# A nanobody against a Rap1a immunity protein: mutations at the CDR1 and CDR3 interface

## Target and binding site

The target is a Rap1a immunity protein domain-containing protein from Kiloniella; the sequence used may be one domain of it. The binder is a nanobody of 124 residues. Computation, not experiment, supplies every structure and every binding outcome reported here.

Target sequence: MKYIMLLIAALTLTACPHQASRQSLQTAYDLSRDSEYSGKEFYDRCSNTQTDTRENQRERDICTWYIANVTSNKDVKQITCHPQWPSARMRHDMVVDYMNKNPDIQHNTARQIIINAMNSRYPCS

Starting nanobody sequence: QVQLQESGGGLVQAGGSLRLSCAASEHIFFINIVGWFRQAPGKEREFVAAITLRDGSTYYADSVKGRFTISRDNAKRTQYLQMSSLKPEDTAVYYCAATFDPDFNPNPDQYDYWGQGTQVTVSS

Co-folded model of the target and the binder:
């Protein structure tokens, strides 16, 4: 809860965006701990191409945040070989591109998809 | 185009102090690290300071360590760079930057959001 409260305080600027931001941060936090987060839900959130609404922007931000947190996890770092330099947005774009090219991957968990995508782009050799 | 907004720059004599502020736009929903970078004329943008929002850890470039302090006011949702003992070589445009990445990296390419910059000029 301390982490979520700090993020909400850091991200909120107004009453309406504050409420929406807090709900989105709680969703992202819950997803980060869910080992069964479905690849289909993850793909739908990450690949939303409709950019005109605040809700669509929020969904992509949750996706980017989730990818950044998974790829920065110590256990995940031990089984991936991507360099540090790709930004959170670059990693997001790489993962989405991977899923677009591998539609069957949606049957896997979001965590496994991210690991596979990063290792496909940056092989451990 | 709504991004981060810096304020507090200006002209100050060597040995003086300034406090820079950074406010986030309402369209930036997730931030894990806020940082400050600077760029002097003819030079590359270089790292100055950063603070993680997760646990409050701070990082400083060697050139500013002990003179600059980065902090955050949760009530105002604003990040500050307190600059003390300013030197002429601190003269630059100072940029606020933010990233979704939870891991600190001083490389400006790792930052997803940038302010427009505020000029700091330190006269000798």
């Amino acid at each position: 809860m301390k982490y979520i409260m700090l993020l909400i305080a850091a991200l909120t600027l107004t009453a309406c965006p504050h409420q929406a931001s807090r709900q989105s941060l709680q969703t992202a936090y819950d997803l980060s701990r869910d080992s069964e987060y479905s690849g289909k839900e993850f793909y739908d959130r990450c690949s939303n191409t409709q950019t005109d609404t605040r809700e669509n922007q929020r969904e992509r931000d949750i996706c980017t945040w989730y990818i950044a947190n998974v790829t920065s996890n110590k256990d995940v770092k031990q089984i991936t070989c991507h360099p540090q330099w790709p930004s959170a947005r670059m990693r997001h774009d790489m993962v989405v591109d991977y899923m677009n090219k591998n539609p069957d991957i949606q049957h896997n968990t979001a965590r496994q998809i991210i690991i596979n995508a990063m290792n496909s782009r940056y092989p451990c050799s | 185009q709504v991004q981060l907004q810096e304020s507090g720059g200006g002209l100050v004599q060597a040995g003086g102090s300034l406090r820079l502020s950074c406010a986030a736009s309402e369209h930036i929903f997730f931030i894990n690290i806020v940082g400050w970078f600077r760029q002097a004329p003819g030079k590359e943008r270089e790292f100055v300071a950063a603070i993680t929002l997760r646990d409050g850890s701070t990082y400083y470039a060697d050139s500013v360590k002990g003179r600059f302090t980065i902090s955050r006011d949760n009530a105002k949702r604003t990040q500050y760079l307190q600059m003390s003992s300013l030197k002429p070589e601190d003269t630059a445009v100072y940029y606020c930057a933010a990233t979704f990445d939870p891991d600190f990296n001083p490389n400006p390419d790792q930052y997803d959001y940038w302010g427009q910059g505020t000029q700091v000029t330190v006269s000798s």

Numbering runs sequentially along each chain shown, not by an antibody scheme.

The site combines helical surfaces with a loop, Gln84 to Ser87. Target residues Leu25, Ile62 and Trp65 offer greasy and aromatic surface, Asp61 adds a negative charge, and Lys77, Arg89 and Arg91 make one side strongly basic.

In the starting model, binder CDR1 supplies Phe29, against target Arg58, and Phe30, against Ser24, Leu25, Ala28, Asp61, Ile62 and Trp65. CDR3 supplies Phe100 and Pro102, which pack on the helices, and three acids, Asp101, Asp103 and Asp112, which face the basic residues. Gln110 lies on Trp85, and Tyr113 on Arg89. Each variant below is compared with the baseline, meaning the best design so far.

## Ile31→Arg + Arg54→Lys + Asp112→Glu + Tyr113→Leu

This variant changes CDR1, CDR2 and the end of CDR3. In the baseline, Ile31 and Arg54 have no steady target contact, Asp112 packs on target Arg89, and Tyr113 both packs on Arg89 and hydrogen-bonds to it. The variant is predicted to be a much weaker binder, and the baseline stands. The model does not place it reliably, so its new contacts cannot be read. Leucine at 113 has neither the ring nor the hydroxyl of tyrosine, which may contribute, but the four mutations are not separated.

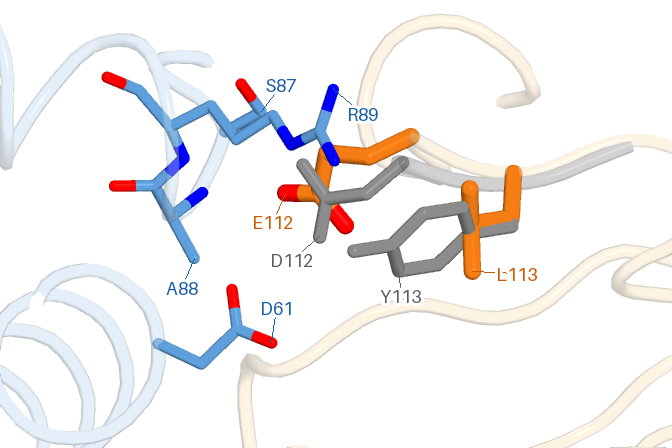
Close-up of Asp112→Glu and Tyr113→Leu, laid onto the earlier design's pose, with old side chains gray, new ones orange and target residues Asp61, Ser87, Ala88 and Arg89 blue. Here and below, any dashes link polar atoms that lie close in one sampled model; the description keeps to bonds found in a majority of the models.

## Asp101→Lys

Asp101, in CDR3, hydrogen-bonds to target Ser72 and forms a salt bridge with Arg91. Lysine reverses its charge. Computed binding goes down sharply, and the mutation is not kept. No dependable pose emerges, but the likely reason is simple: a positive side chain would repel Arg91 where a negative one attracts it.

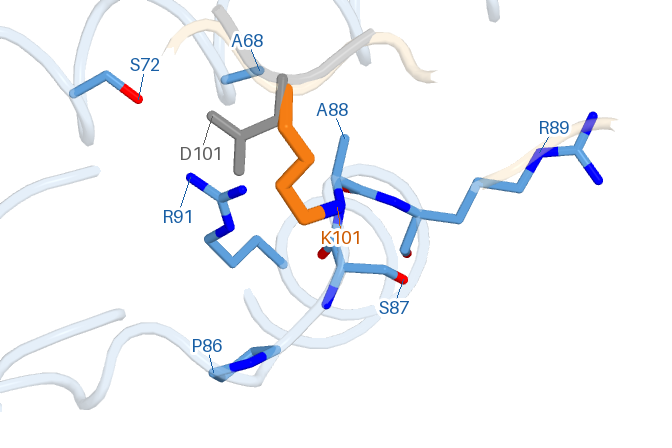
Close-up of Asp101→Lys, laid onto the earlier design's pose, with target residues Ala68, Ser72, Pro86, Ser87, Ala88, Arg89 and Arg91.

## Phe30→Tyr + Arg54→Lys + Phe100→Val + Pro102→Ile

Three of these positions touch the target. Phe30 covers the patch around Leu25, Ile62 and Trp65; Phe100 packs on Asp61, Thr64, Trp65 and Ala88; Pro102 rests on Ala68 and Ser72. Arg54 has no steady contact. The modelled interface deteriorates, and the baseline is unchanged. The predicted pose is too uncertain to assign contacts. Valine is much smaller than phenylalanine and has no ring, so lost packing at 100 is a plausible factor, though not an isolated one.

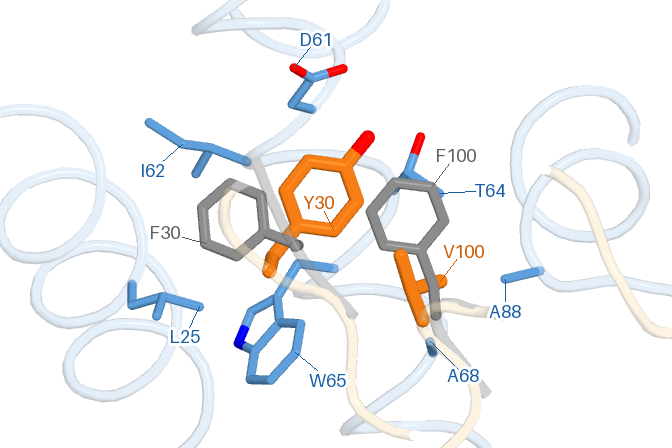
Close-up of Phe30→Tyr and Phe100→Val, with target residues Leu25, Asp61, Ile62, Thr64, Trp65, Ala68 and Ala88.

## Leu53→Ile

Leu53 belongs to CDR2 and makes no steady contact with the target. The mutation is predicted to be tolerated, with binding about level, and the baseline remains as it was. Ile53 also makes no steady contact, although the pose shifts. Exchanging two greasy side chains of similar size away from the interface would be expected to matter little.

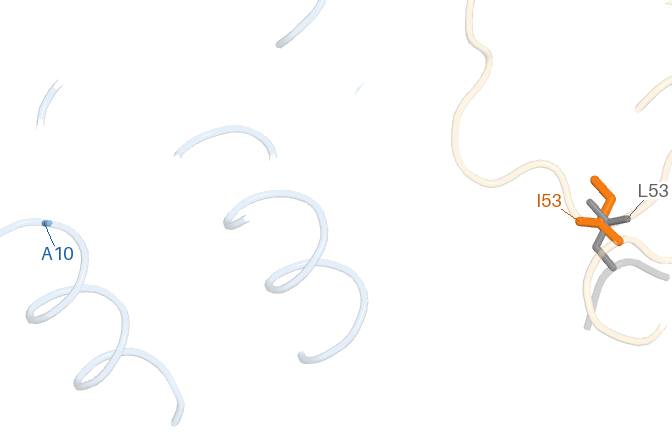
Close-up of Leu53→Ile, with target residue Ala10.

## Phe30→Tyr

Here one CDR1 mutation from the earlier combination is tested alone. Phe30 packs on target Ser24, Leu25, Ala28, Asp61, Ile62 and Trp65. Computed binding is essentially unchanged, and phenylalanine stays in the baseline. Tyr30 keeps packing only on Leu25 and Ile62, the pose shifts, and Tyr113 no longer packs on Arg89. The contacts do not explain why these losses carry no predicted cost.

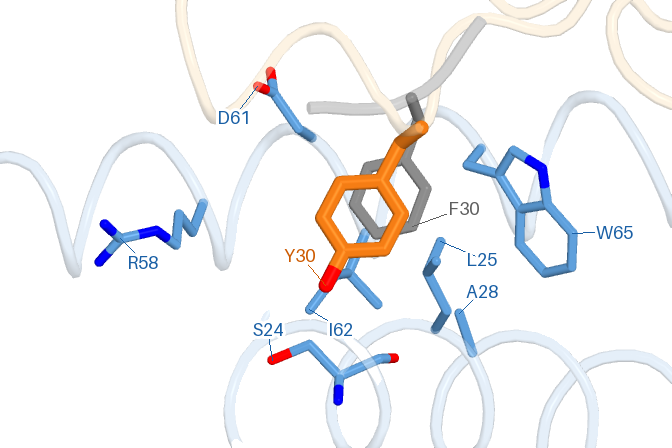
Close-up of Phe30→Tyr, with target residues Ser24, Leu25, Ala28, Arg58, Asp61, Ile62 and Trp65.

## Asp101→Glu

Asp101 again starts with its hydrogen bond to target Ser72 and its salt bridge with Arg91. Glutamate keeps the charge on a longer side chain. This variant is predicted to boost binding by a large margin, so Glu101 is carried forward in a new baseline.

Both contacts at 101 persist. Elsewhere, the backbones of His27 and Phe29 gain hydrogen bonds to target Gln57 and Asp61, and Phe100 now packs on Arg89 as well. In exchange, Asp103 loses its salt bridge with Lys77, Gln110 its packing on Trp85, and Tyr113 its hydrogen bond to Arg89. The gain may come from this wider resettling, since the direct contacts at 101 are the same in kind.

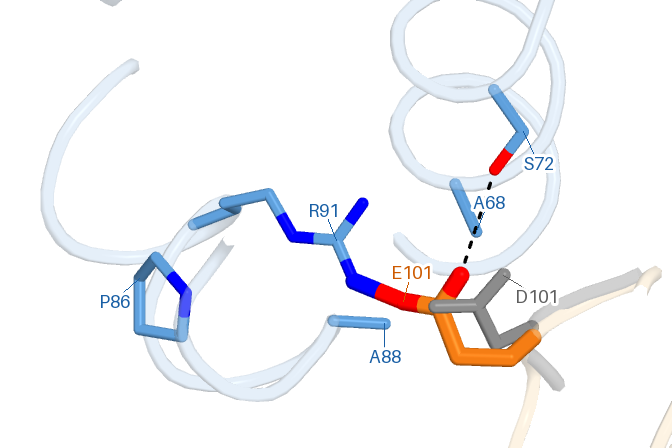
Close-up of Asp101→Glu, with target residues Ala68, Ser72, Pro86, Ala88 and Arg91.

## Phe100→Trp

Phe100 packs on target Asp61, Thr64, Trp65, Ala88 and Arg89. The mutation to tryptophan is predicted to be highly damaging, and Phe100 is retained. Trp100 touches the same five residues, yet CDR1 changes: His27 and Phe29 lose their backbone hydrogen bonds to Gln57 and Asp61, and Phe29 moves off Asp61 to pack on Ser21. The larger ring system may crowd this part of the interface.

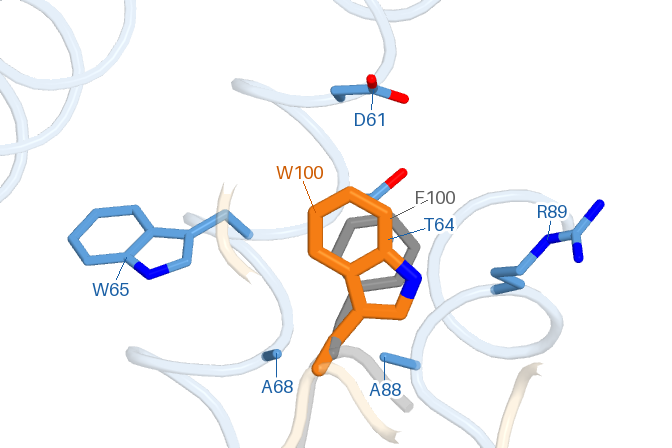
Close-up of Phe100→Trp, with target residues Asp61, Thr64, Trp65, Ala68, Ala88 and Arg89.

## Ile28→Val + Phe29→Ile + Glu101→Asp + Asp109→Gly

Ile28 lies at the edge of target Asp61. Phe29 packs on Arg58 and Asp61 and makes a backbone hydrogen bond to Asp61. Glu101 holds Ser72 and Arg91, while Asp109 pairs with Ser87, backbone to backbone. Together the mutations are expected to give a weaker binder, and none is adopted.

Asp101 keeps both of the contacts made by Glu101, and Asp103 regains its salt bridge with Lys77. However, Ile29 reaches only Ser21, Gly109 loses the hydrogen bond to Ser87, and Phe100 no longer packs on Ala88 or Arg89. The backbone hydrogen bond from His27 to Gln57 also disappears. Isoleucine lacks the aromatic ring of phenylalanine, a possible contributor among four unseparated changes.

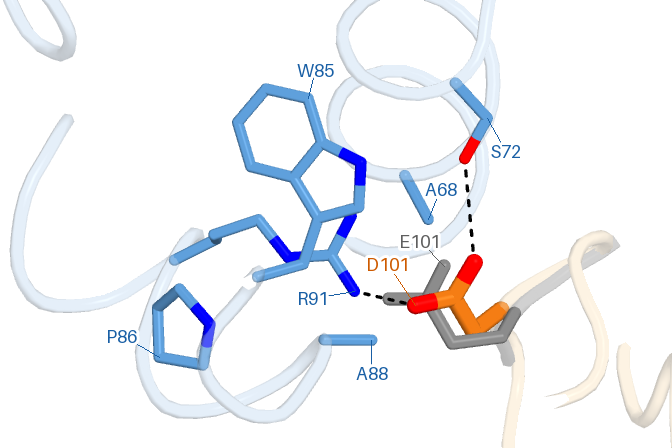
Close-up of Glu101→Asp, with target residues Ala68, Ser72, Trp85, Pro86, Ala88 and Arg91.

## Phe29→Trp + Glu101→Val + Asp109→His + Asp112→Tyr

The baseline contacts of Phe29, Glu101 and Asp109 are those just described. Asp112 packs on target Ala88 and Arg89; its side chain hydrogen-bonds to the backbone of both, and its own backbone hydrogen-bonds to Arg89. Computed binding falls steeply, leaving the baseline in place. No trustworthy pose is available. Valine and tyrosine remove two negative charges close to Arg91 and Arg89, a likely part of the loss, but the shares of the four mutations remain unknown.

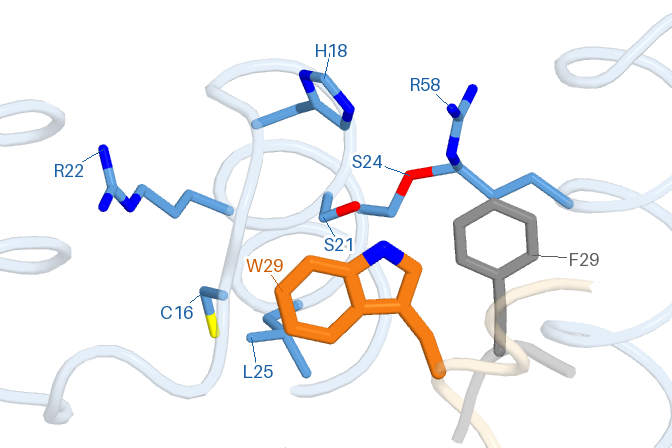
Close-up of Phe29→Trp, laid onto the earlier design's pose, with target residues Cys16, His18, Ser21, Arg22, Ser24, Leu25 and Arg58.

## Ile28→Leu + Phe100→Tyr + Glu101→Asp + Asn105→Ser

Ile28 only grazes target Asp61, and Asn105 has no steady contact. Phe100 packs on Asp61, Thr64, Trp65, Ala88 and Arg89, while Glu101 holds Ser72 and Arg91. The modelled interface improves, and all four mutations enter the new baseline, which again has aspartate at 101.

Tyr100 hydrogen-bonds to Asp61 and still packs on Thr64, Trp65, Ala88 and Arg89. Asp101 keeps the hydrogen bond to Ser72 and the salt bridge with Arg91. Leu28 and Ser105 make no steady contact. Phe29 shifts from Arg58 to His18 and Ser21, both CDR1 backbone hydrogen bonds disappear, and Asp112 gains packing on Ser87. The hydroxyl of Tyr100 plausibly helps by adding a polar contact to an aromatic one, though the combination does not prove it.

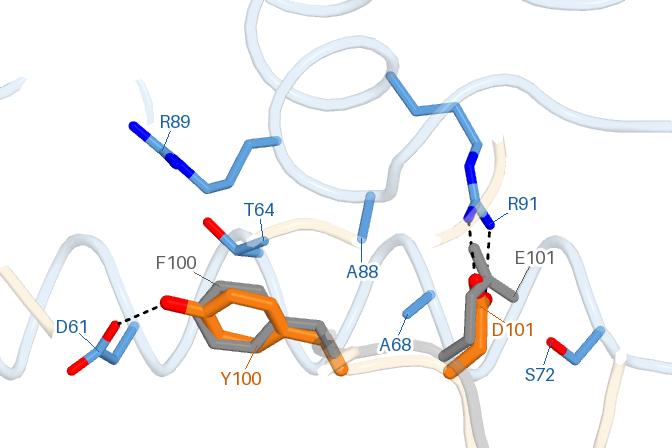
Close-up of Phe100→Tyr and Glu101→Asp, with target residues Asp61, Thr64, Ala68, Ser72, Ala88, Arg89 and Arg91.

## Phe29→Tyr

In this baseline Phe29 packs on target His18 and Ser21. Tyrosine at this position is predicted to be neutral, and Phe29 stays. Tyr29 preserves both contacts, adds a hydrogen bond to His18 and packs on Arg22. The contacts do not show why these additions bring no predicted gain.

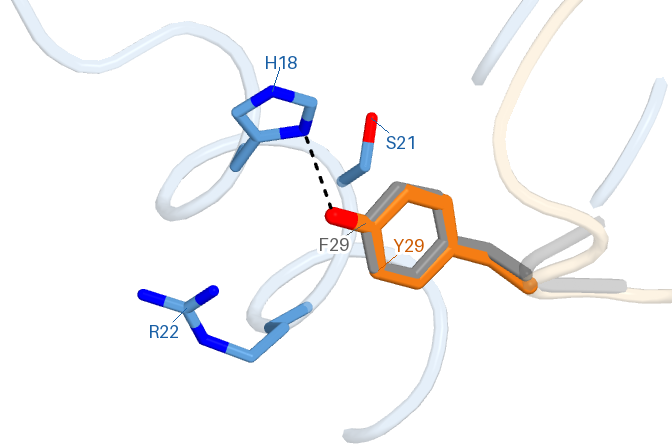
Close-up of Phe29→Tyr, with target residues His18, Ser21 and Arg22.

## Asp112→Glu

Asp112 packs on target Ser87, Ala88 and Arg89. Its side chain hydrogen-bonds to the backbone of Ala88 and Arg89, and its backbone hydrogen-bonds to Arg89. Lengthening it to glutamate is predicted to diminish binding greatly, so Asp112 is kept.

Glu112 retains only the side-chain hydrogen bond to the backbone of Ala88. The pose shifts: Phe29 leaves His18, Tyr100 leaves Arg89, and Asp109 loses its backbone pairing with Ser87. New contacts from Pro102 to Ala68 and from Asp103 to Ser72 do not compensate. As the charge is unchanged, the extra length is the likely problem.

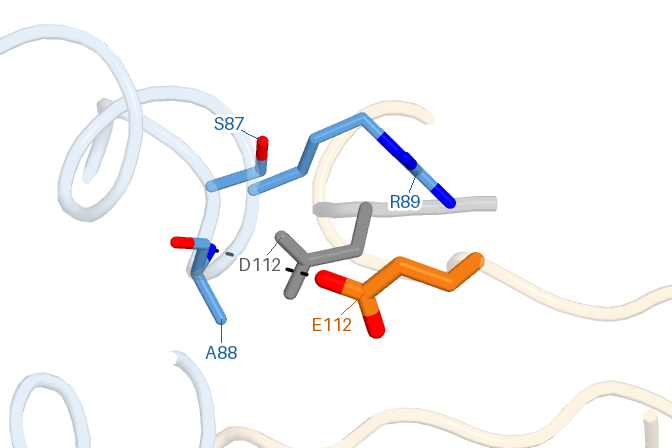
Close-up of Asp112→Glu, with target residues Ser87, Ala88 and Arg89.

## Tyr100→His + Asp103→Arg + Asp109→Ser + Asp112→Tyr

Tyr100 bonds to target Asp61 and packs on its neighbours, Asp103 sits at the fringe of Ser72 and Lys77, Asp109 pairs with the backbone of Ser87, and Asp112 holds the stretch from Ser87 to Arg89. The variant is expected to be a far weaker binder, and nothing is carried over. Its pose is not resolved with confidence. Replacing acids near Lys77 and Arg89 probably makes the charge match poorer, but the combination hides which mutation matters most.

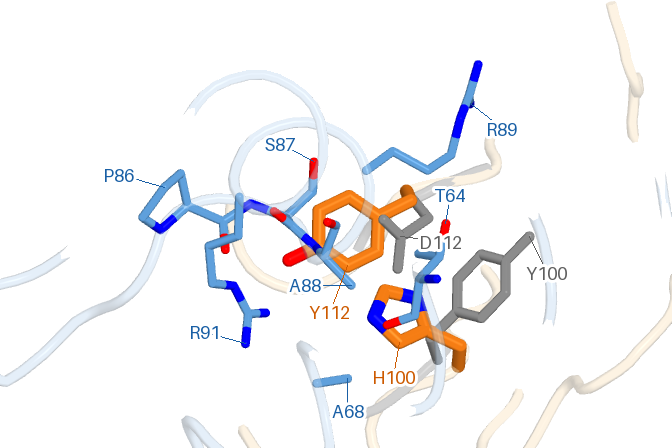
Close-up of Tyr100→His and Asp112→Tyr, laid onto the earlier design's pose, with target residues Thr64, Ala68, Pro86, Ser87, Ala88, Arg89 and Arg91.

## Asp112→Ala

Alanine removes the carboxylate that hydrogen-bonds to the backbone of target Ala88 and Arg89. On its own, this mutation is predicted to be severely damaging, and the baseline keeps Asp112. The binder adopts a different pose in which Ala112 merely grazes His18 and Gln19. The small, nonpolar side chain cannot replace the lost polar contacts, which probably help to hold the original pose.

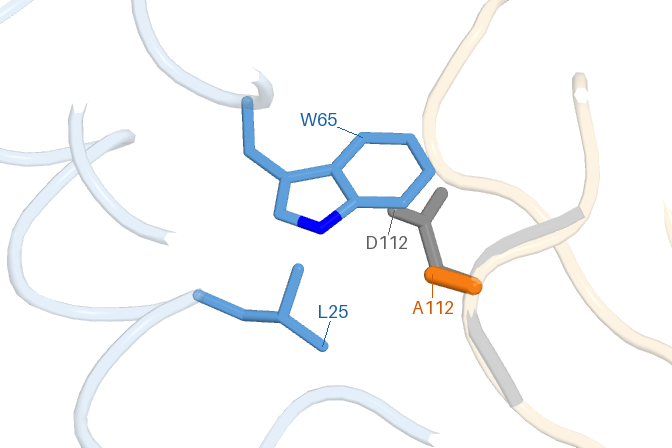
Close-up of Asp112→Ala, with the old binder laid onto the new pose and target residues Leu25 and Trp65.

## Asp101→Thr

Asp101 hydrogen-bonds to target Ser72 and forms a salt bridge with Arg91. Threonine is polar but uncharged. Binding is predicted to hold steady, and Asp101 remains in the baseline. Thr101 hydrogen-bonds to Arg91 but loses the contact with Ser72, while Pro102 gains packing on Ala68. A polar link to Arg91 may be enough here, even without a charge.

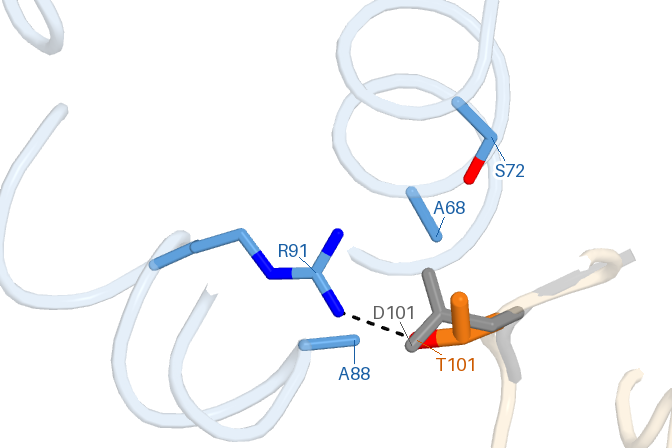
Close-up of Asp101→Thr, with target residues Ala68, Ser72, Ala88 and Arg91.

## Phe29→Leu + Gln110→Leu + Asp112→Ile + Tyr113→Gln

Phe29 packs on target His18 and Ser21, Gln110 on Trp85, and Tyr113 on Arg89; Asp112 makes its usual contacts with Ser87, Ala88 and Arg89. Computed binding drops heavily, and the baseline is retained. The model settles on no reliable pose. Isoleucine, like alanine, lacks the carboxylate of Asp112, so its loss probably contributes; the other three effects cannot be separated.

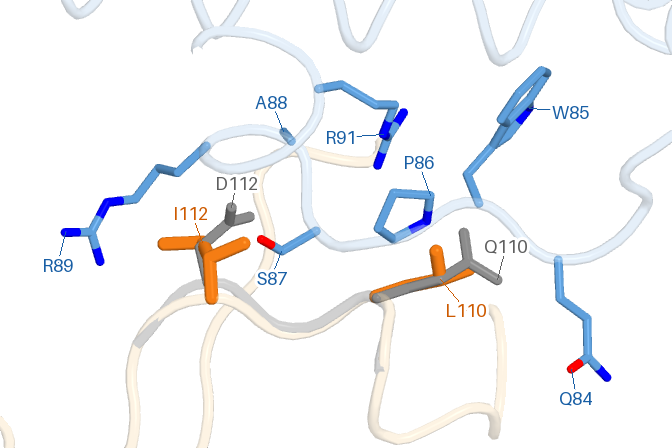
Close-up of Asp112→Ile and Gln110→Leu, laid onto the earlier design's pose, with target residues Gln84, Trp85, Pro86, Ser87, Ala88, Arg89 and Arg91.

## Asp103→Glu + Asp109→Arg + Gln110→Thr + Asp112→Phe

Asp103 lies near target Ser72 and Lys77, Asp109 pairs with Ser87, Gln110 packs on Trp85, and Asp112 anchors at Ser87 to Arg89. The modelled interface deteriorates severely, and no mutation is accepted.

The binder takes up a different pose. Glu103 forms a salt bridge with Lys77 and packs on Arg91, but Arg109 and Thr110 have no steady contact. Phe112 packs on Gln19 and Trp65, with a backbone hydrogen bond to Gln19. Phenylalanine cannot supply the negative charge of Asp112, which may favor the move, although the mutations act together.

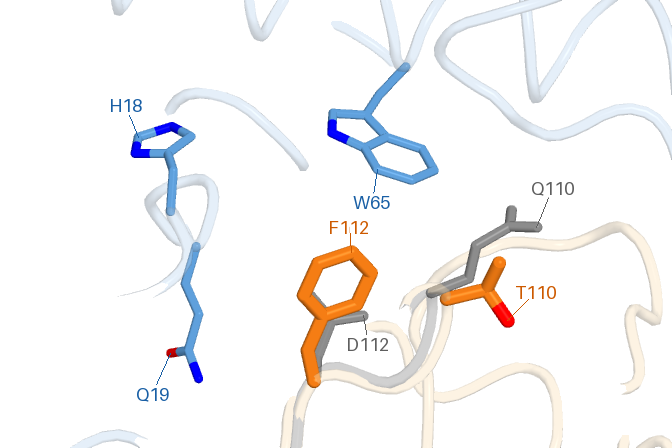
Close-up of Asp112→Phe and Gln110→Thr, with the old binder laid onto the new pose and target residues His18, Gln19 and Trp65.

## Phe29→Tyr + Tyr100→Met + Pro102→Phe + Tyr111→Lys

Phe29 packs on target His18 and Ser21. Tyr100 hydrogen-bonds to Asp61 and packs on Thr64, Trp65, Ala88 and Arg89. Pro102 packs on Ser72, and Tyr111 only skims Ser87. The variant is predicted to bind much more weakly, and the baseline does not change.

Tyr29 packs on Ser21 alone. Met100 keeps Thr64 and Trp65 but loses Asp61, Ala88 and Arg89. Phe102 spreads over Trp65, Ala68, Asn69 and Ser72, Lys111 still only skims Ser87, and Gln110 gains a hydrogen bond to the backbone of Trp85. Asp101 loses its hydrogen bond to Ser72. Methionine has neither the ring nor the hydroxyl of tyrosine, a plausible part of the loss.

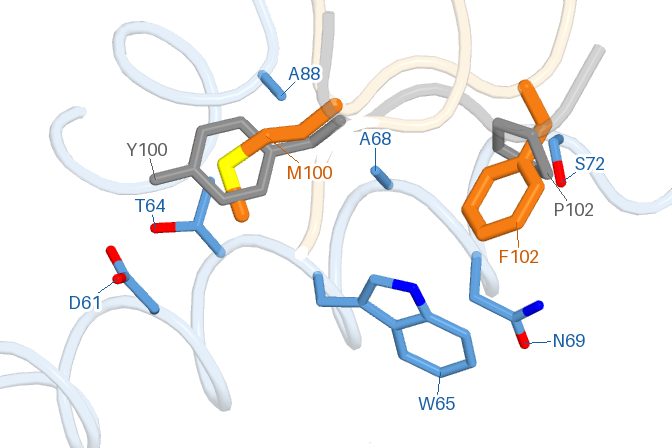
Close-up of Tyr100→Met and Pro102→Phe, with target residues Asp61, Thr64, Trp65, Ala68, Asn69, Ser72 and Ala88.

## The best design

The best design is the baseline set by the variant with Leu28, Tyr100, Asp101 and Ser105. It differs from the starting nanobody by Ile28→Leu, Phe100→Tyr and Asn105→Ser, and is predicted to bind far better than that start.

Final nanobody sequence: QVQLQESGGGLVQAGGSLRLSCAASEHLFFINIVGWFRQAPGKEREFVAAITLRDGSTYYADSVKGRFTISRDNAKRTQYLQMSSLKPEDTAVYYCAATYDPDFSPNPDQYDYWGQGTQVTVSS

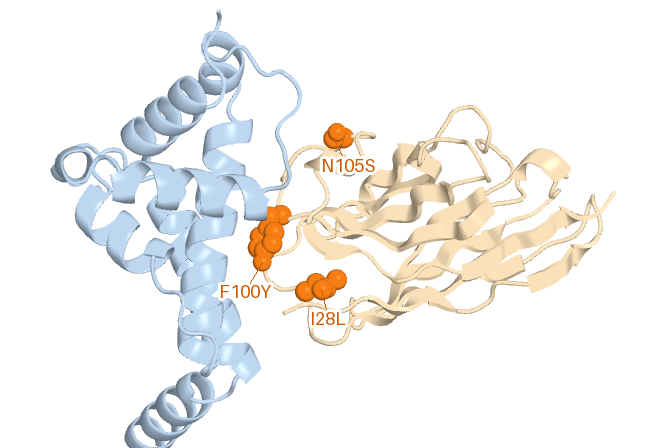
The whole final complex, with the target pale blue, the binder pale orange and the side chains that differ from the start shown as orange spheres.

## What this target wants from a binder

The predictions favor an aspartate at binder position 112, facing target Ser87, Ala88 and Arg89. Glutamate and alanine each cause a large predicted loss on their own, so both the acid and its short length appear to matter. Tyrosine, isoleucine and phenylalanine at 112 occur only in losing combinations.

Position 100 favors an aromatic side chain of moderate size over Thr64, Trp65 and Ala88. Tyrosine can also reach Asp61, though its benefit is not isolated. Tryptophan alone is damaging; valine, histidine and methionine appear only in weaker combinations.

Position 101 calls for a side chain that can pair with Arg91. Aspartate and glutamate both do so, and which is better depends on the surrounding design. Threonine is tolerated, while lysine is to be avoided.

In CDR1, aromatic residues at 29 and 30 suit the surfaces around His18 and Ser21, and around Leu25, Ile62 and Trp65. Phenylalanine and tyrosine score alike in the single tests at both positions. Gln110 on Trp85 and Tyr113 on Arg89 look like useful supporting contacts, but their replacements were never tested alone. The safest course the predictions suggest is to keep Asp112, keep positive charge away from 101, and change the aromatic contacts sparingly.